# Nanobody design against a ribbon-helix-helix protein

The target is a ribbon-helix-helix domain-containing protein from Bacillota.

Target sequence: MNEEKKEWSVKISLFYREYQELKDIAYELDISVKKLVNKSIKYALKDYKENKSIKRSDKILFLEDDKLKVYSFKIKEKHYEKLKKISDKVDMNVKELVRCILSQYPSFVQQSEERLLEDIWRI

Starting nanobody, numbered sequentially along the chain: QVQLQESGGGLVQAGGSLRLSCAASGTTLRINATGWYRQAPGKERELVASILPGDITGYADSVKGRFTISRDNAKNTVYLQMNSLKPEDTAVYYCAVIVVDEDDPGSSETYWGQGTQVTVSS

The two are predicted to dock like this:
């Protein structure tokens, strides 16, 4: 019980628009940003297990006037341990892996959760 | 101090290729955001490509499929490979790096290179 509640704090640099998108998705799903981040990692870890790859956006473009800031996210220990094992095999540390995950997987969580809600309403 | 040195510009015929380089000292590009900007005569400066930690890349619509941004962490250098060049790509190209201090929340600064001229003749 307590081991599953232990968390790691990870500092990630994000542009304002990236952080606002996290907040907007979390708001639309009625969950915390923390929960969205941990769900995003869960989905990415599933992709890695199945496909040996983690998706990243190739469409992010940022203007000079967007602010780049450091944000801290709390990550469940189970997720952190799995990310650490992946980081030992690739040329990315855990922070870079989380940064990569946050570029794509919050949108995937949103799409998956919205589809589930639509299926419920159609009953 | 942070210094950026661009190279690789020049004159090329339409359909040709050039590779721009941005070598950095005083900061580590692996942990920062790097962008290539361009400014043509009489136009506003525009961001054409960016690369973030985790190798997250982005492109302006006008260059998608023709330009590729990449980073060599061992050389602390960011590249812009420009293929299928058009006269419209003629501009001064600037490298810019947004540097974040993880120990000073909310702090970031942007550093610019001096620019390199790219001229595409028809």

All structures and outcomes here are computational predictions, untested by experiment.

## Candidate 1

Ile56→Val with Gly58→Phe, both in the binder's CDR2, is a large predicted loss for binding. Ile56 originally rests against the target's helical residues Arg99, Cys100 and Ser103, while Gly58 skims target loop residues 58–60. The variant has no reliable placement. Shortened packing or crowding by the new ring could be responsible.

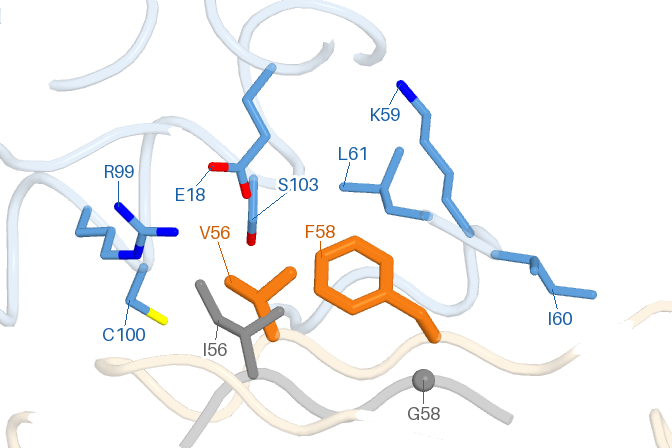
Ile56→Val and Gly58→Phe near target Ile60, Arg99, Cys100 and Ser103, with old side chains gray, new ones orange and target residues blue. Here and below, any dashes link polar atoms that lie close in one sampled model; only those that persist from model to model count as bonds in the text.

## Candidate 2

Following Gly54→Arg in CDR2, the complex shows severely impaired predicted binding. The glycine's backbone hydrogen-bonds to target Arg56, but with arginine the model finds no dependable pose. A long, positive side chain may simply not fit here.

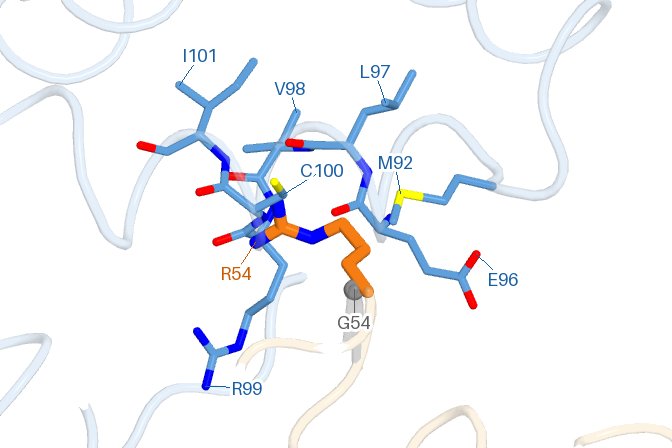
Gly54→Arg overlaid on the earlier pose, near target Met92, Glu96 and Arg99.

## Candidate 3

Incorporating Ile31→Ala in CDR1 and Gly58→Thr in CDR2 is expected to reduce affinity sharply. The original residues only graze the target, at Ser13 and residues 58–60 respectively, yet the docking becomes uncertain. Such light contacts explain little, though both candidates that enlarge Gly58 fare badly.

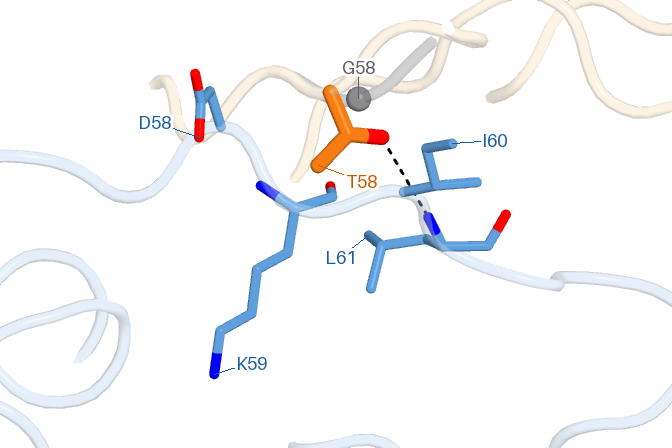
Gly58→Thr beside target Asp58, Lys59, Ile60 and Leu61.

## Candidate 4

In the Leu52→Gln, Asp55→Gly variant, predicted recognition of the target is far poorer. In CDR2, Leu52 packs against target Phe15 and Arg99, and Asp55 brushes target Arg56. No convincing complex remains. A polar amide may suit the aromatic surface poorly, or the added glycine may loosen the loop.

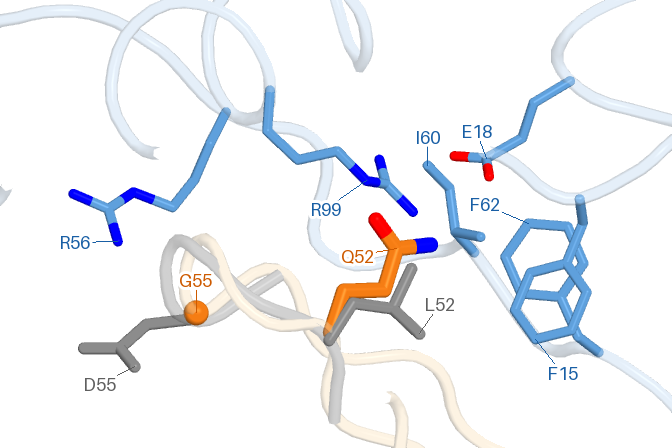
Leu52→Gln and Asp55→Gly overlaid on the earlier pose, near target Phe15, Arg56 and Arg99.

## Candidate 5

For Leu52→His in CDR2 with Ile98→Leu in CDR3, the computed verdict is strongly destabilizing for binding. Both original residues lean on target Phe15, and Ile98 also meets target Leu68. The variant cannot be placed with confidence, which suggests this hydrophobic patch is sensitive to polarity or shape.

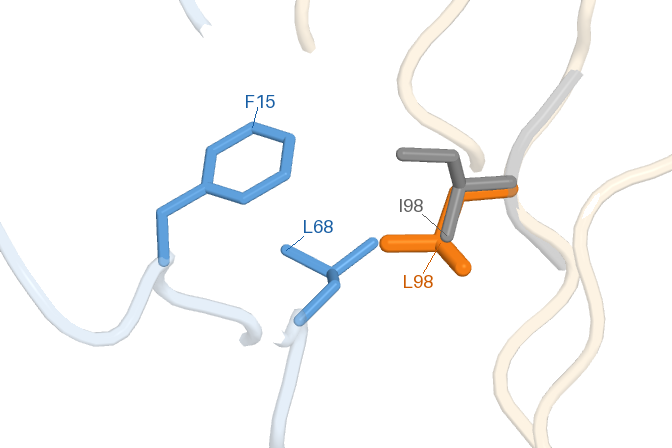
Ile98→Leu overlaid on the earlier pose, beside target Phe15 and Leu68.

## Candidate 6

Tyr59→Val in CDR2 is a predicted gain for binding. Either side chain makes only glancing contact with target Asp58 and Ile60. Elsewhere, binder Ile56 now packs against target Leu61, and binder Pro105 forms a backbone hydrogen bond with target Val70. The smaller residue may let the nanobody seat differently. This candidate becomes the running best.

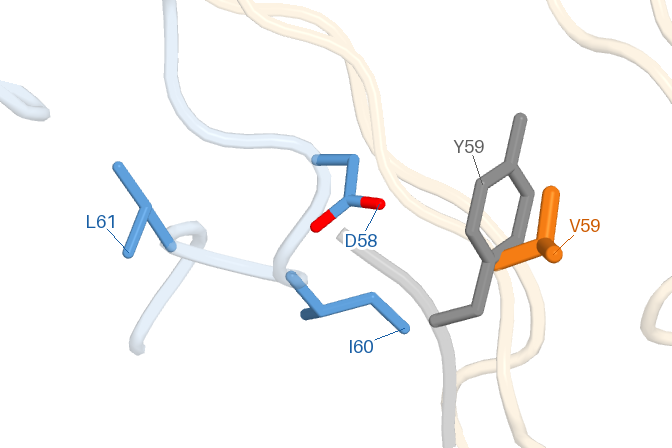
Tyr59→Val beside target Asp58, Ile60 and Leu61.

## Candidate 7

Following Asp55→Gln and Ile98→Leu, the complex shows impaired predicted binding. Gln55 keeps the backbone hydrogen bond to target Arg56 that Asp55 makes in the running best, but loses target Met92. Leu98 retains target Phe15 and Leu68 but loses Phe62.

Binder Ser50 trades packing on Phe62 for a hydrogen bond to the backbone of target Leu61. The binder's Gly54 hydrogen bond and its Arg30 salt bridge to target Asp91 also disappear. Even conservative swaps appear to loosen this interface.

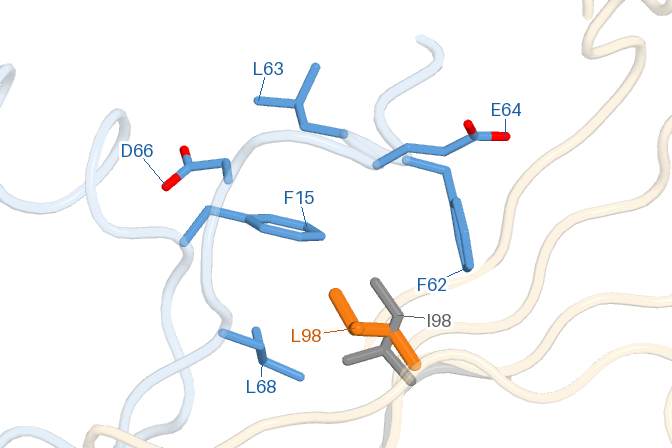
Ile98→Leu among target Phe15, Phe62, Glu64 and Leu68.

## Candidate 8

Incorporating Ile56→Val, Gly58→Pro and Val100→Ser is expected to reduce affinity greatly. Binder Ile56 sits between target Leu61 and the helix bearing Arg99, Gly58 skirts the target loop, and Val100 in CDR3 covers target Leu68 and Val70. No trustworthy pose emerges. Reduced hydrophobic contact and a constrained backbone are both plausible causes.

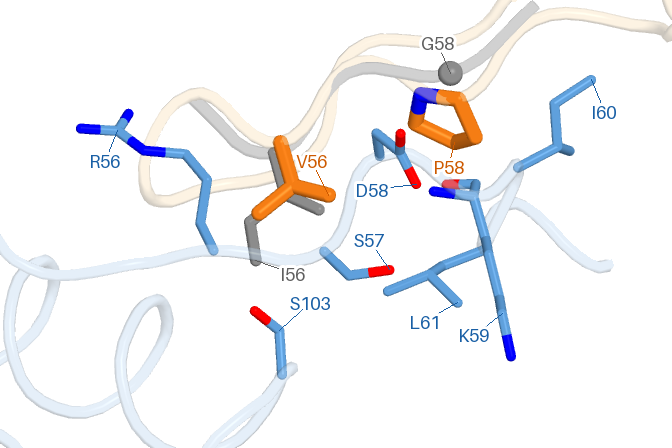
Ile56→Val and Gly58→Pro overlaid on the earlier pose, along target residues 56–61 and Ser103.

## Candidate 9

In the Ser50→Arg, Ile98→Gly, Pro105→Val variant, modelled recognition is much poorer. Binder Ser50 and Ile98 previously meet target Phe62, and Pro105 meets target Val70. The nanobody now docks elsewhere, with Arg50 against target Trp121 and Ile123, Gly98 grazing Leu117 and Trp121, and Val105 against Lys42, Tyr43 and Lys46. The mutations probably dismantle the original hydrophobic fit.

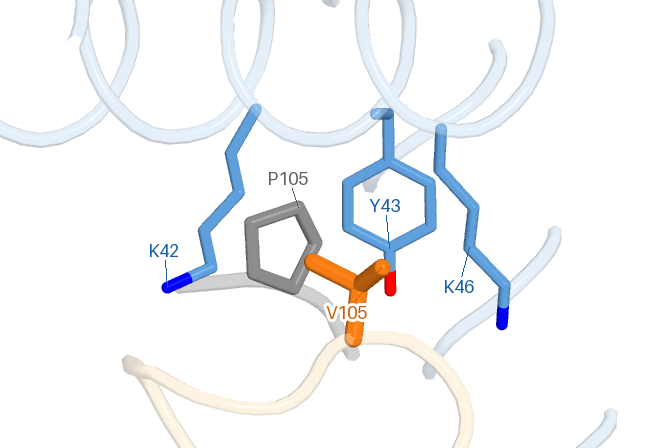
Pro105→Val near target Lys42, Tyr43 and Lys46, with the old binder overlaid on the new pose.

## Candidate 10

Gly35→Asp, at the end of CDR1, is computed to be strongly destabilizing for binding. The glycine lightly touches target Phe62, and the variant has no settled pose. Aspartate likely forces bulk and charge into the space beside that ring.

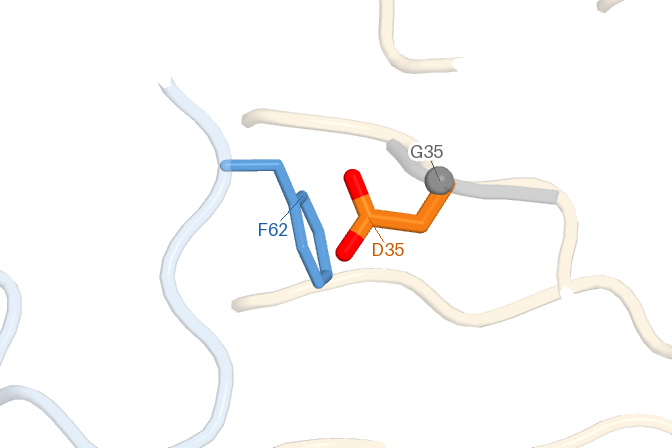
Gly35→Asp overlaid on the earlier pose, beside target Phe62.

## Candidate 11

Arg30→Glu in CDR1 with Thr57→Ala in CDR2 is a predicted gain for binding. Glu30 gives up salt bridges to target Asp91 and Glu96 and puts like charge near Glu96. Ala57 still grazes target Ser57 and Asp58, but no longer Lys59.

Binder Ala96 gains packing on target Phe62, while Ser50 leaves that ring to hydrogen-bond with the backbone of target Leu61. The contacts gained in candidate 6 vanish. These changes do not readily explain the improvement, but both mutations enter the running best.

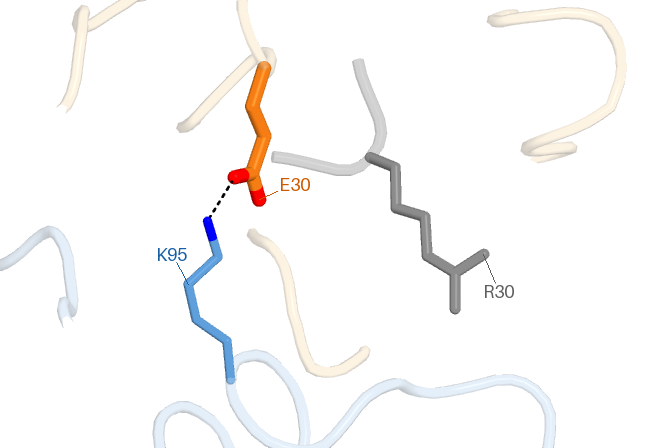
Arg30→Glu near target Lys95, with the old binder overlaid on the new pose.

## Candidate 12

Following Gly106→Ala and Thr110→Pro in CDR3, the complex shows heavily impaired predicted binding. Neither position holds a consistent target contact before or after, yet the pose shifts. Both mutations restrict the backbone, so an altered loop shape is a possible cause.

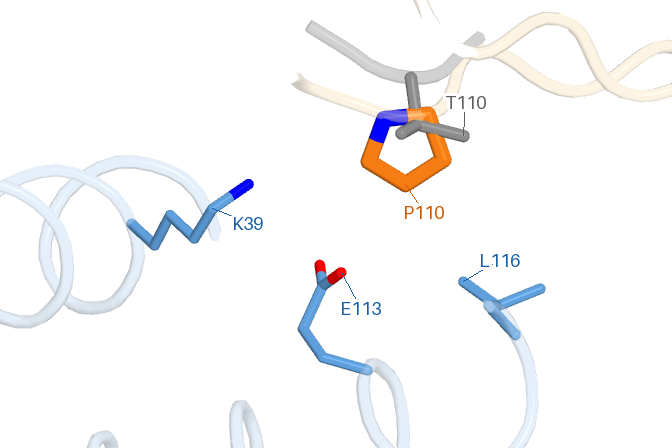
Thr110→Pro with target Lys39, Glu113 and Leu116, the old binder overlaid on the new pose.

## Candidate 13

Incorporating Ile31→Asp, Asp104→Asn and Thr110→Pro is expected to reduce affinity substantially. None of these binder positions steadily touches the target in the running best, and the variant's placement is unreliable. Lost contacts offer no explanation, though Asp31 does add negative charge beside binder Glu30.

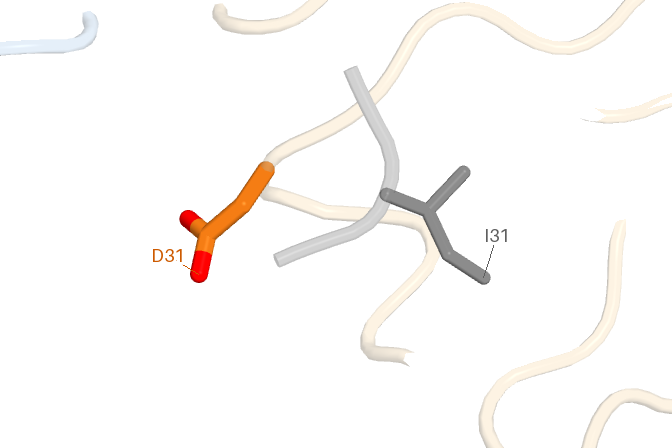
Ile31→Asp overlaid on the earlier pose, with no target residue close enough to draw.

## Candidate 14

In the Gly106→Ala variant, predicted recognition is poorer. The glycine has no persistent contact, whereas alanine brushes target Lys67 and Lys69. With this mutation isolated, the result suggests that CDR3 benefits from glycine's backbone freedom.

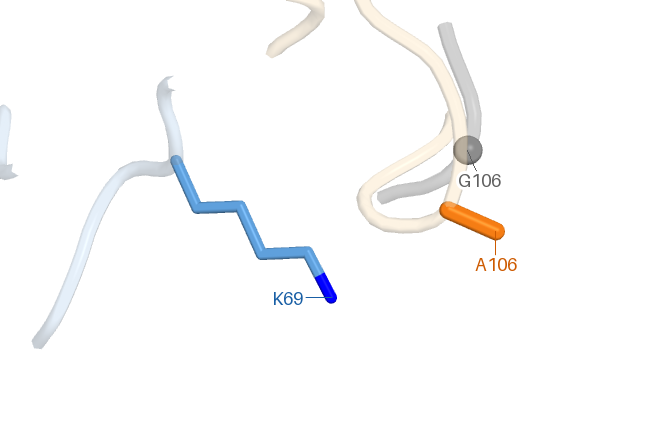
Gly106→Ala near target Lys69, with the old binder overlaid on the new pose.

## Candidate 15

For Glu30→Arg, Ile31→Asp and Thr110→Pro, the computed verdict is stabilizing for binding. Arg30 replaces the like-charge pairing with a salt bridge to target Glu96. From positions previously without steady contact, Asp31 grazes target Ser13 and Lys95, and Pro110 settles against target Phe62 and Glu64. All three enter the running best.

Asp31 and Pro110 also appear in candidate 13, so their value seems to depend on restoring Arg30, keeping Asp104, or both.

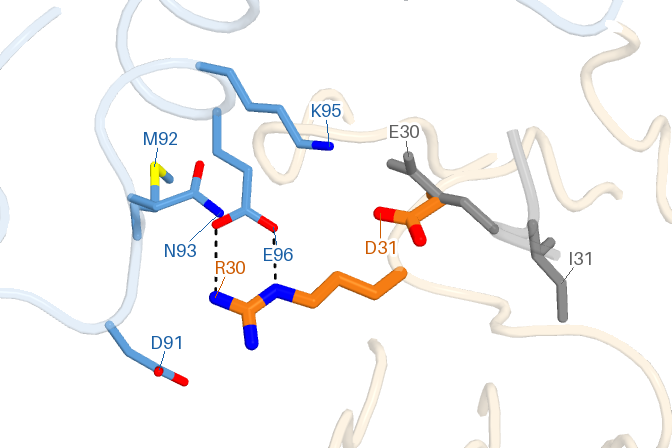
Glu30→Arg and Ile31→Asp near target Asp91, Lys95 and Glu96, with the old binder overlaid on the new pose.

## Candidate 16

The combination of Gly54→Leu, Asp101→Ser and Pro110→Lys is a large predicted loss for binding. Binder Gly54 hydrogen-bonds to target Arg56, Asp101 skims target Leu68, and Pro110 lies against target Phe62 and Glu64. No credible pose survives. Crowding at position 54 would agree with candidate 2, although the other mutations may contribute.

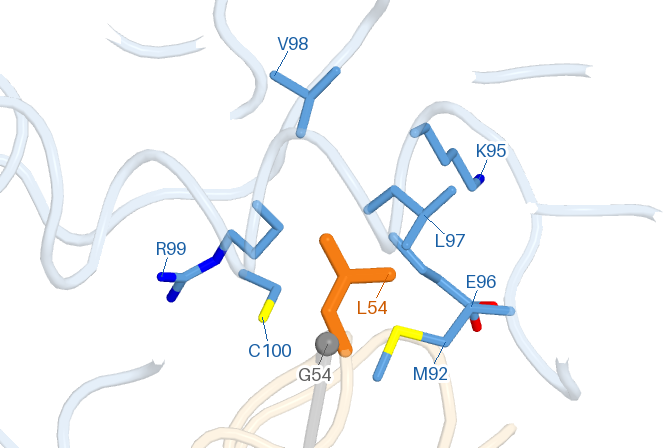
Gly54→Leu overlaid on the earlier pose, near target Met92, Glu96 and Arg99.

## Candidate 17

Following Gly106→Ala on the current running best, the complex shows severely impaired predicted binding. The glycine's light touch on target Lys67 is gone, as is binder Asp55's backbone hydrogen bond to target Arg56. Alanine makes no steady contact, again suggesting an indirect effect through loop shape.

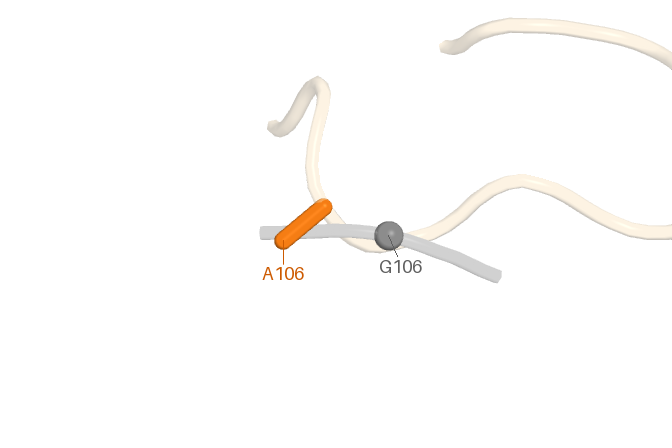
Gly106→Ala with the old binder overlaid on the new pose and no target residue close enough to draw.

## The overall best design

Candidate 15 is the overall best, with a confidently modelled interface and far better predicted binding than the start. It carries Ile31→Asp, Thr57→Ala, Tyr59→Val and Thr110→Pro, with Arg30 restored.

Final sequence: QVQLQESGGGLVQAGGSLRLSCAASGTTLRDNATGWYRQAPGKERELVASILPGDIAGVADSVKGRFTISRDNAKNTVYLQMNSLKPEDTAVYYCAVIVVDEDDPGSSEPYWGQGTQVTVSS

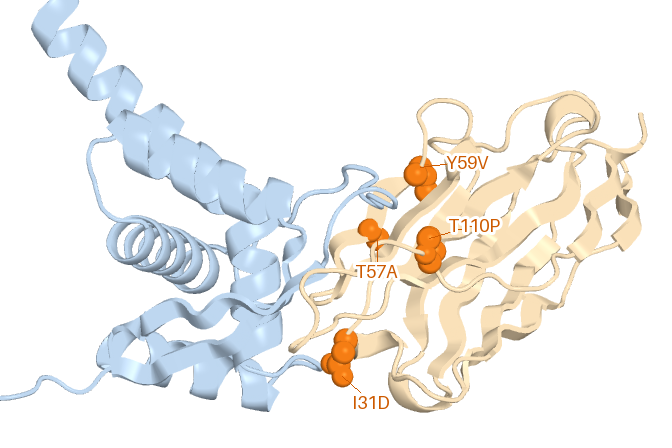
The final complex, with the target pale blue, the binder pale orange and side chains that differ from the start as orange spheres.

## What this target wants

The predictions favor compact, nonpolar coverage of target Phe15, Phe62 and Leu68. Binder Ile98 reaches all three, supported by Ala33, Leu47, Ala96, Val100, Pro110 and the aromatic Tyr37. In CDR2, hydrophobic Leu52 meets target Leu61, and Ile56 meets the Arg99–Ser103 helix.

Around this core, the favored design hydrogen-bonds the backbones of binder Gly54 and Asp55 to target Arg56, and binder Ser50 to the backbone of target Leu61. Binder Arg30 and framework Arg45 pair with target Glu96 and Glu64, although candidate 11 shows that the Arg30 bridge is not indispensable in the model. Valine is favored over tyrosine at binder position 59.

The predictions favor keeping binder glycines 35, 54 and 106, each of which suffers from a lone substitution. On weaker evidence from combined mutations, they also argue against enlarging Gly58, placing polar residues at binder positions 52 or 100, and trimming or reshaping Ile56 and Ile98.